The target is the MIP18 family-like domain-containing protein.

Target sequence: MSENETTTTEAPETAASPEQEQLAEEVAEALKDVIDPELGINIVDLGLLYGVNTDDSSITLDMTLTSAACPLTDVIEDQANGALDEFGREVKINWVWMPPWGPDKITDDGRDQLRMLGFNV

Starting nanobody sequence: QVQLVESGGALVQPGGSLRLSCAASGFTVRVYVMSWYRQAPGKEREWVAAIGILGGRTSYEDSVKGRFTISRDDARNTVYLQMNSLKPEDTAVYYCARPNPSEGSIYYYWGQGTQVTVSS

Predicted structure:
Amino acid sequence: MSENETTTTEAPETAASPEQEQLAEEVAEALKDVIDPELGINIVDLGLLYGVNTDDSSITLDMTLTSAACPLTDVIEDQANGALDEFGREVKINWVWMPPWGPDKITDDGRDQLRMLGFNV
Amino acid sequence: QVQLVESGGALVQPGGSLRLSCAASGFTVRVYVMSWYRQAPGKEREWVAAIGILGGRTSYEDSVKGRFTISRDDARNTVYLQMNSLKPEDTAVYYCARPNPSEGSIYYYWGQGTQVTVSS
Repeated sequence: MSENETTTTEAPETAASPEQEQLAEEVAEALKDVIDPELGINIVDLGLLYGVNTDDSSITLDMTLTSAACPLTDVIEDQANGALDEFGREVKINWVWMPPWGPDKITDDGRDQLRMLGFNV
Repeated sequence: QVQLVESGGALVQPGGSLRLSCAASGFTVRVYVMSWYRQAPGKEREWVAAIGILGGRTSYEDSVKGRFTISRDDARNTVYLQMNSLKPEDTAVYYCARPNPSEGSIYYYWGQGTQVTVSS
């Protein structure tokens, strides 16, 4: 059962402090400098970024790839490390292959991914 | 702690409008893809709409395009779903969701849901 667990009964990751929430916003803005080299559009505007998680020691980026395969994860990771170097935290990228809108629809799958990536379809 | 609280659900007549709210705490909505899902009785929960990070792109399930609008208010840390031209088929519990990924899979934090009933 994959339901929401909002209780404190598990040893959950600590909720972000106001300072860490502000850091997450600054990180997200900085990631507009990270460019998909095939499309020439930054990964934020492409919709590749699902979330920015911060704690005292690290920044974790929840990111996805399109099924059309932009196999340039190394390039994107190198750019992200460069763009986030000023924040002084370890940068981790959590790559997932699952867009936020019903990814199992075969006929509409490509269209939904393109819409999340900012294409007018 | 991470919390999502939906509100605004009501009984409305076909053709009516509602605005649902999702108040979030423990994180900033601006830096996550936020979504609305719905679940009608006896059916699986289905995706309705999403809004990208930093005021990003919106996307919608085909059956609600042109009728529903997802938006957010960063100052209130709240996500909205404006629902117009409501139909009986829109009757469901509506849930706000934030991604909670784990090792290549995506799970969600969910709210408690808010009931929308469309009937004459």

All structures and binding outcomes here came from computation, with nothing measured in the lab.

## Step 1: Tyr32 and Arg57

The starting nanobody, the first reference, received phenylalanine in place of Tyr32 in CDR1 and methionine in place of Arg57 in CDR2 (numbering is sequential along each chain). Tyr32 lay against the target's Gly51 and Asn53 and hydrogen-bonded to Asn53 and the Val52 backbone. Arg57 had no lasting partner.

The variant ranked about the same, and the reference stayed. In a shifted pose, Phe32 kept the packing without the hydrogen bonds, while Met57 found nothing to hold. The ring's packing was apparently enough.

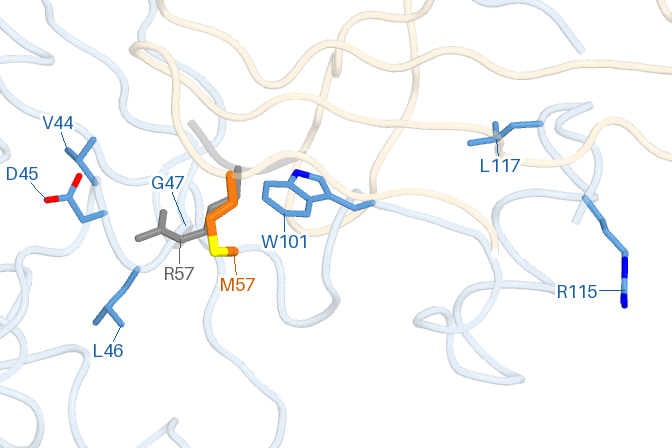
Methionine (orange) in place of Arg57 (gray), with target residues in blue, including Asp45, Leu46 and Trp101. Only one of the repeated predictions is pictured each time, with dashes for its possible hydrogen bonds; the text counts only contacts that most of the models share.

## Step 2: Val31 and Ser59

Next came tyrosine in place of Val31 in CDR1 and arginine in place of Ser59 in CDR2. Val31 nestled among the target's Ala24, Glu25 and Val52 and shared a backbone hydrogen bond with Val52. Ser59 only grazed the target's Trp101.

This design was expected to be a much weaker binder and was dropped. It could not be placed reliably on the target. Tyrosine may be too large for the space between helix and strand, though the arginine could share the blame.

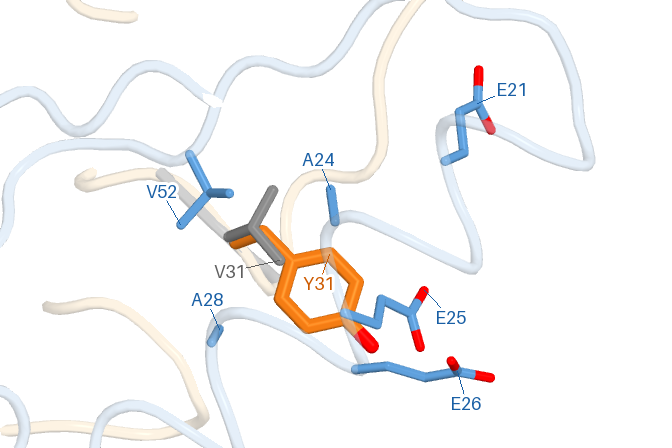
Tyrosine in place of Val31, laid onto the earlier design's pose, with the target's Ala24, Glu25 and Val52.

## Step 3: Tyr32

Phenylalanine in place of Tyr32 was then tried alone, removing the hydroxyl from a residue that packed against the target's strand and hydrogen-bonded to its Val52 and Asn53.

The ranking hardly moved, so tyrosine stayed. The pose shifted, with Phe32 resting on the target's Gly51, Val52 and Asn53. The hydrogen bonds seemed to offer little net gain, perhaps because they only replaced bonds to water.

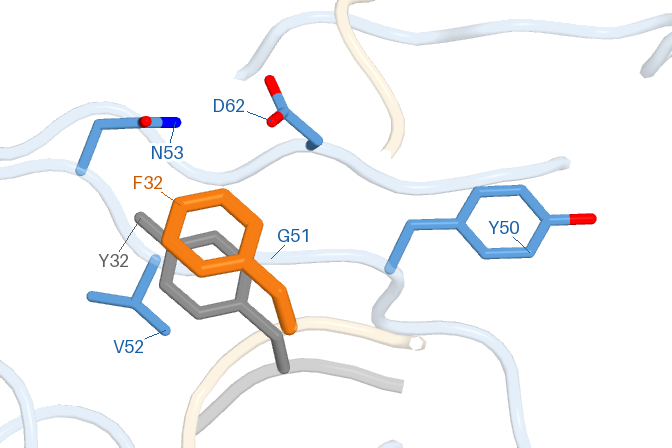
Phenylalanine in place of Tyr32, beside the target's Gly51, Val52 and Asn53.

## Step 4: Arg57

This step put threonine in place of Arg57, the CDR2 residue that lacked any consistent contact.

It ranked level with the reference and was not kept. Thr57 touched the target's Lys105 and Ile106 and hydrogen-bonded to the latter's backbone, while the binder's own Ile106, in CDR3, lost contact with the target's Tyr50. Gain and loss may have cancelled.

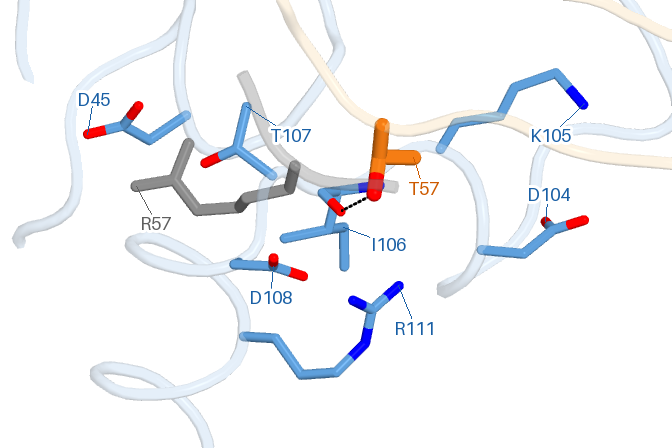
Threonine in place of Arg57, with the target's Lys105, Ile106 and Thr107.

## Step 5: Thr28 and Leu54

The edits were lysine in place of Thr28 in CDR1 and tyrosine in place of Leu54 in CDR2. Both old residues leaned on a target helix, Thr28 at Glu25 and Leu54 at Ala28 and Glu29.

The pair ranked far worse and was discarded. No trustworthy complex emerged. Lysine might seem suited to this acidic helix, and the tyrosine ring may have crowded it, but the two effects could not be separated.

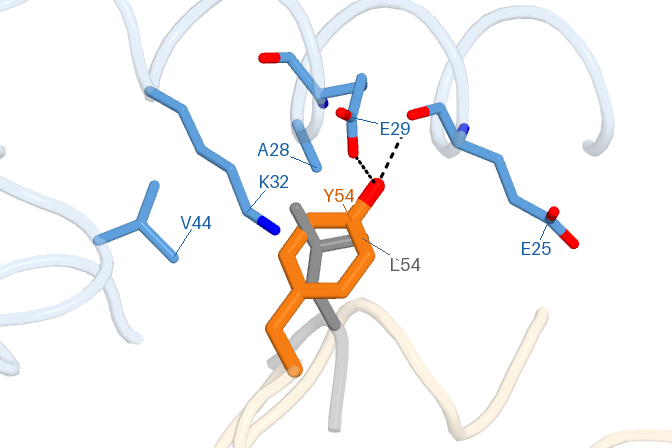
Tyrosine in place of Leu54, near the target's Ala28, Glu29 and Lys32.

## Step 6: Asn100 and Pro101

CDR3 received arginine in place of Asn100 and phenylalanine in place of Pro101. The asparagine had no regular partner, and the proline touched the target's Asp62.

The result ranked better and became the reference, carrying both edits forward. Phe101 spread across the target's Asp62, Asn94 and Val96, whereas Arg100 merely brushed its Ala11. Elsewhere, the binder's Val2 met the target's Glu13, Arg98 formed a salt bridge to that same glutamate, and Arg30 formed one to the target's Glu25. A broad ring covering more of the strands is a plausible explanation, although neither edit was tested alone.

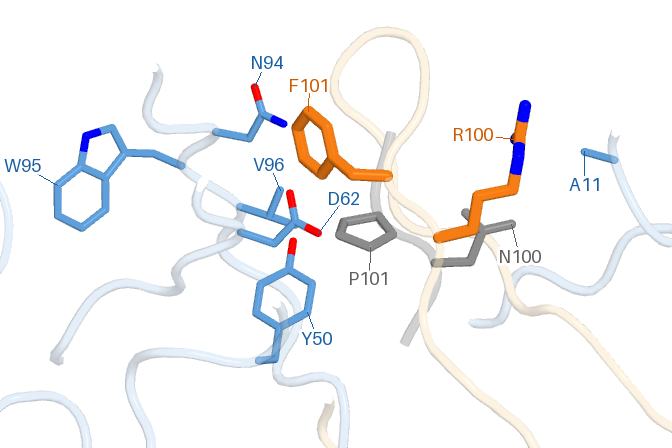
Phenylalanine in place of Pro101 and arginine in place of Asn100, with the target's Ala11, Asp62, Asn94 and Val96.

## Step 7: Leu54

Glycine in place of Leu54 removed the side chain that rested on the target's Ala28 and Glu29.

A weaker binder was expected, and leucine was retained. Gly54 made no stable contact, and the pose moved. The binder's Arg30 gained packing against the target's Glu25, and Phe101 reached the target's Tyr50, but the binder's Pro99 and Ile106 both left that tyrosine. Leucine probably helped brace CDR2 against the helix, which a flexible glycine could not do.

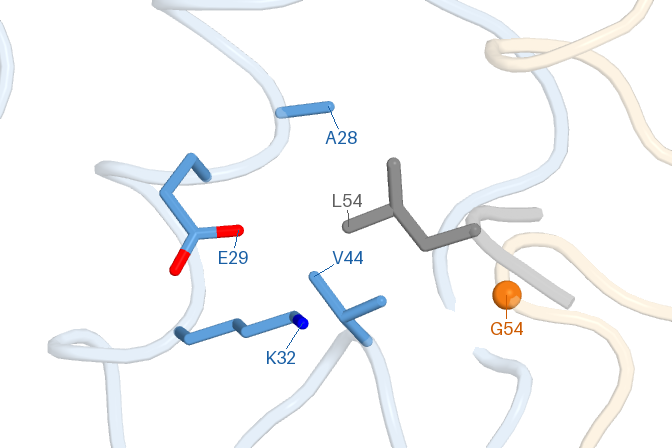
Glycine in place of Leu54, opposite the target's Ala28 and Glu29.

## Step 8: Ile53

Here the edit was serine in place of Ile53, a CDR2 residue seated on the target's Val44, Leu49 and Tyr50.

The variant ranked far below the reference and was set aside. Its position on the target was left uncertain. Those three target residues form a hydrophobic patch, which a small polar side chain would probably cover poorly.

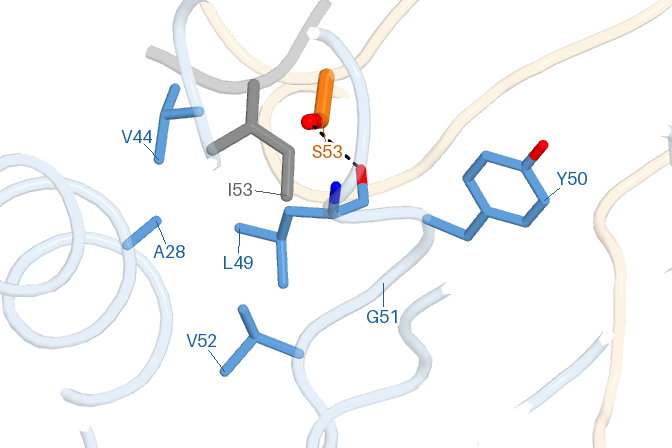
Serine in place of Ile53, with the target's Val44, Leu49 and Tyr50.

## Step 9: Val31 and Ile53

Methionine in place of Val31 was combined with phenylalanine in place of Ile53. The valine had sat against the target's Ala24, Glu25 and Val52, and the isoleucine against its Val44, Leu49 and Tyr50.

Expected binding was much weaker, and neither edit was kept. There was no dependable pose to inspect. Both replacements were hydrophobic but larger, which suggests that at least one site had little spare room.

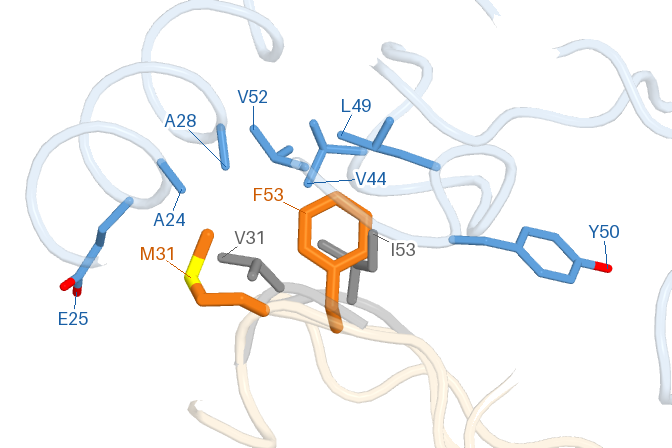
Methionine in place of Val31 and phenylalanine in place of Ile53, with the target's Ala24, Val44, Leu49 and Val52.

## Step 10: Leu54

Lysine in place of Leu54 put a positive charge where leucine had touched the target's Ala28 and Glu29.

It ranked far worse, leaving the reference unchanged. With no convincing placement, there was no evidence of a salt bridge to Glu29. Taken with the glycine result, this suggested that the site favored leucine's nonpolar packing despite the nearby acid.

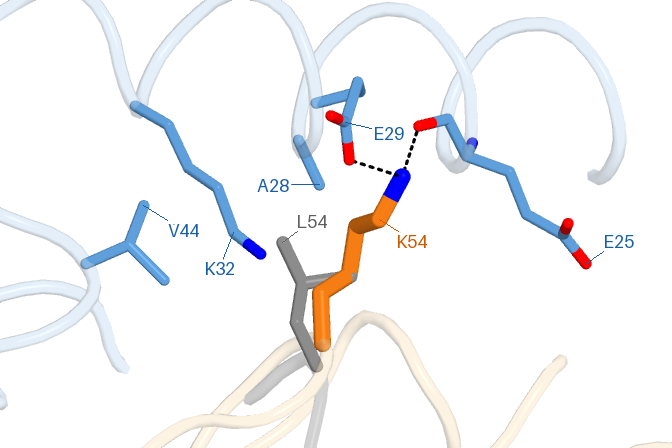
Lysine in place of Leu54, with the target's Ala28, Glu29 and Lys32.

## Step 11: Ile53

Valine in place of Ile53 took one carbon from the side chain lying on the target's Val44, Leu49 and Tyr50.

This variant was expected to be a stronger binder and became the reference. Val53 held on to Leu49 and Tyr50 but no longer reached Val44, and the pose shifted. The contacts alone do not explain the gain. Valine may have let the loop settle differently while keeping the hydrophobic character that serine lacked.

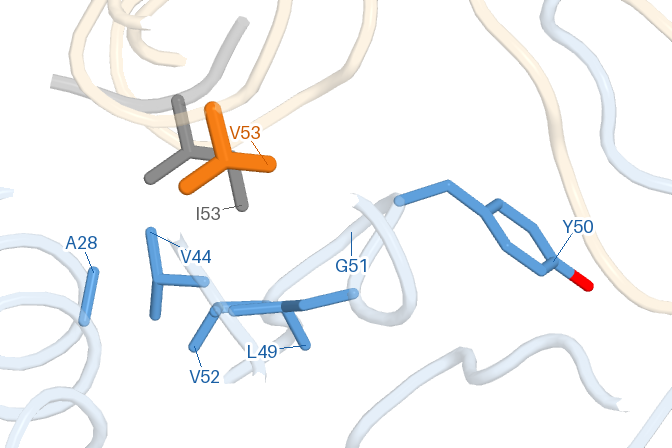
Valine in place of Ile53, beside the target's Val44, Leu49 and Tyr50.

## Step 12: Ser105

The next edit was glutamate in place of Ser105, a CDR3 residue with no persistent hold on the target.

The ranking was essentially unchanged, and serine stayed. Although the pose shifted, Glu105 found no partner either, so its charge probably remained in solvent.

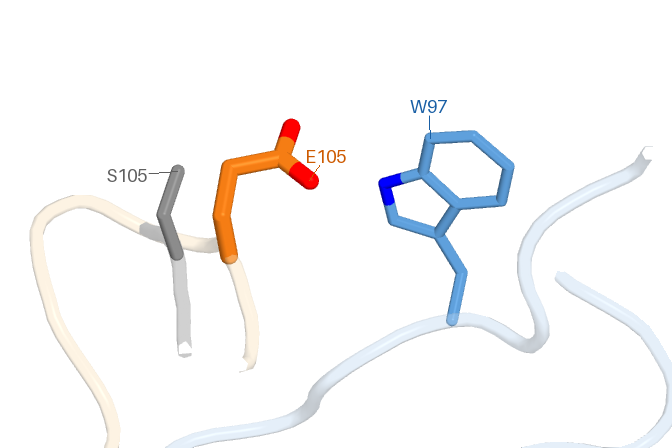
Glutamate in place of Ser105, with the target's Trp97.

## Step 13: Tyr32 and Glu103

This step paired leucine in place of Tyr32 with leucine in place of Glu103 in CDR3. Tyr32 still packed and hydrogen-bonded along the target's Gly51 to Asn53, while Glu103 had no settled contact.

The design ranked far worse and was dropped. No reliable binding arrangement was found. Leucine offers neither a flat ring nor side-chain hydrogen bonds at position 32, which may have mattered, but an effect of Leu103 on CDR3 could not be excluded.

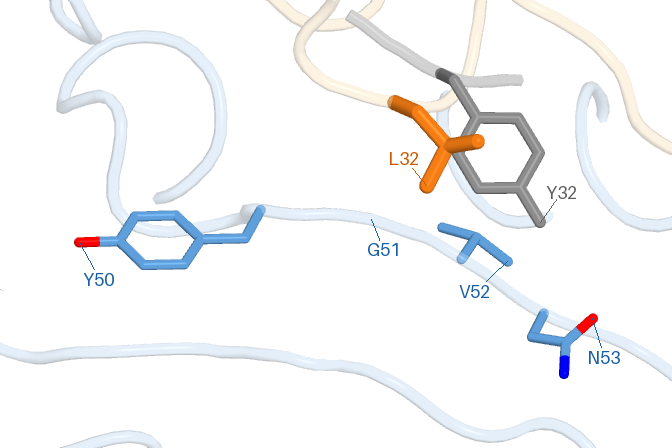
Leucine in place of Tyr32, with the target's Gly51, Val52 and Asn53.

## Step 14: Val31 and Arg57

Methionine in place of Val31 was now joined by isoleucine in place of Arg57. Val31 occupied its site at the target's Ala24, Glu25 and Val52. In this reference, Arg57 lay on the target's Trp101 and hydrogen-bonded to its Leu46 backbone.

A much weaker binder was expected, so the reference stood. The complex could not be modelled with confidence. Position 57 had tolerated earlier edits, albeit before it made these contacts, whereas every design enlarging Val31 fared badly. Crowding at 31 was thus the likelier cause, though it was never isolated.

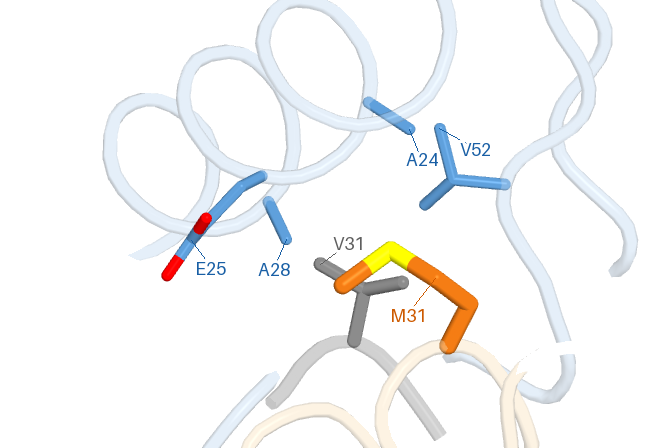
Methionine in place of Val31, among the target's Ala24, Glu25, Ala28 and Val52.

## Step 15: Tyr32 and Arg98

Glutamine in place of Tyr32 came with lysine in place of Arg98 in CDR3. The tyrosine engaged the target's Gly51 to Asn53, and the arginine formed a salt bridge with its Glu13.

The variant ranked on a par with the reference and was not adopted. Gln32 lost the ring's packing but kept the hydrogen bonds to Val52 and Asn53, and Lys98 preserved the salt bridge. As the pose shifted, the binder's Arg57 and Ser59 gained contacts along the target's Asp104 to Ile106, while its Thr28 and Leu54 lost some with the target's helices. Position 32 seemed able to manage with either a ring or hydrogen bonds.

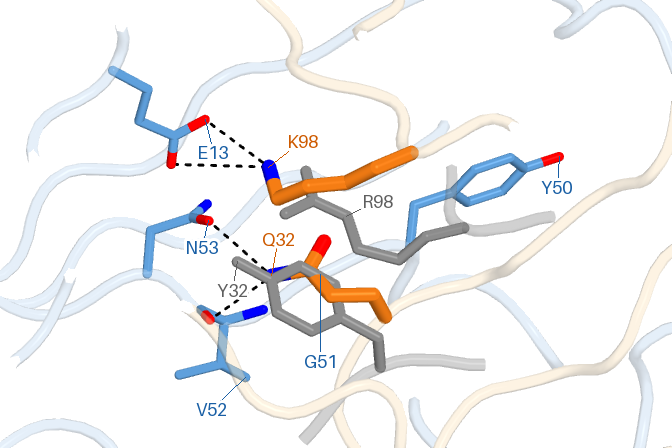
Glutamine in place of Tyr32 and lysine in place of Arg98, with the target's Glu13, Val52 and Asn53.

## Step 16: Gly55

Aspartate in place of Gly55 added an acidic side chain at a CDR2 position that had no sustained contact.

It ranked better and became the reference. Asp55 only skimmed the target's Lys32 and Thr107, but the pose changed. The binder's Val2 gained a backbone hydrogen bond to the target's Glu13, and its Val33 reached the target's Lys105. The binder's Thr28 switched its hydrogen bond from the target's Glu25 to Glu21, and Leu54 let go of the target's Lys32 and Val44. Attraction to Lys32 may have helped, though such light contact does not clearly account for the gain.

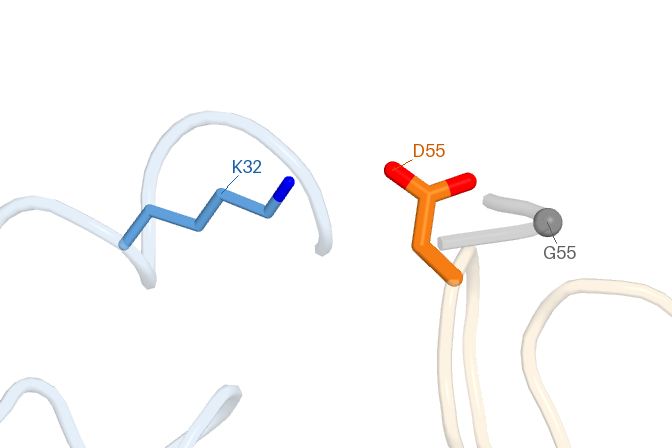
Aspartate in place of Gly55, near the target's Lys32.

## The final design

The best design was the one from step 16: QVQLVESGGALVQPGGSLRLSCAASGFTVRVYVMSWYRQAPGKEREWVAAIGVLDGRTSYEDSVKGRFTISRDDARNTVYLQMNSLKPEDTAVYYCARPRFSEGSIYYYWGQGTQVTVSS

It carried valine in place of Ile53, aspartate in place of Gly55, arginine in place of Asn100 and phenylalanine in place of Pro101. It ranked far better than the start, and its interface was predicted with moderate confidence.

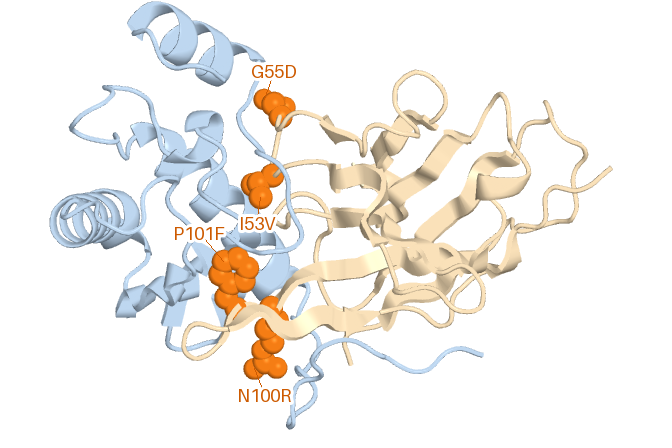
The final complex, with the target in pale blue, the binder in pale orange and the side chains that differ from the start as orange spheres.

## What this target wants

The predictions favor compact hydrophobic side chains where the target's helices meet its Tyr50 to Asn53 strand. That means valine at binder position 31 against the target's Ala24 and Val52, valine at 53 on its Leu49 and Tyr50, and leucine at 54 on its Ala28 and Glu29. The binder's Val31 and Val33 hold the strand through backbone hydrogen bonds, and position 32 between them appears to accept an aromatic ring or a hydrogen-bonding amide.

Around this core, the predictions favor phenylalanine at 101 across the target's Asp62, Asn94 and Val96, tested only alongside arginine at 100. They also favor aspartate at 55, and the best design keeps positive side chains at 30 and 98 facing the target's Glu29 and Glu13. Single edits at binder positions 57 and 105 made little difference.

The edits to avoid are serine at 53 and glycine or lysine at 54. Larger side chains at 31, 53 and 54, and leucine at 32, are also suspect, although each appeared only in paired edits.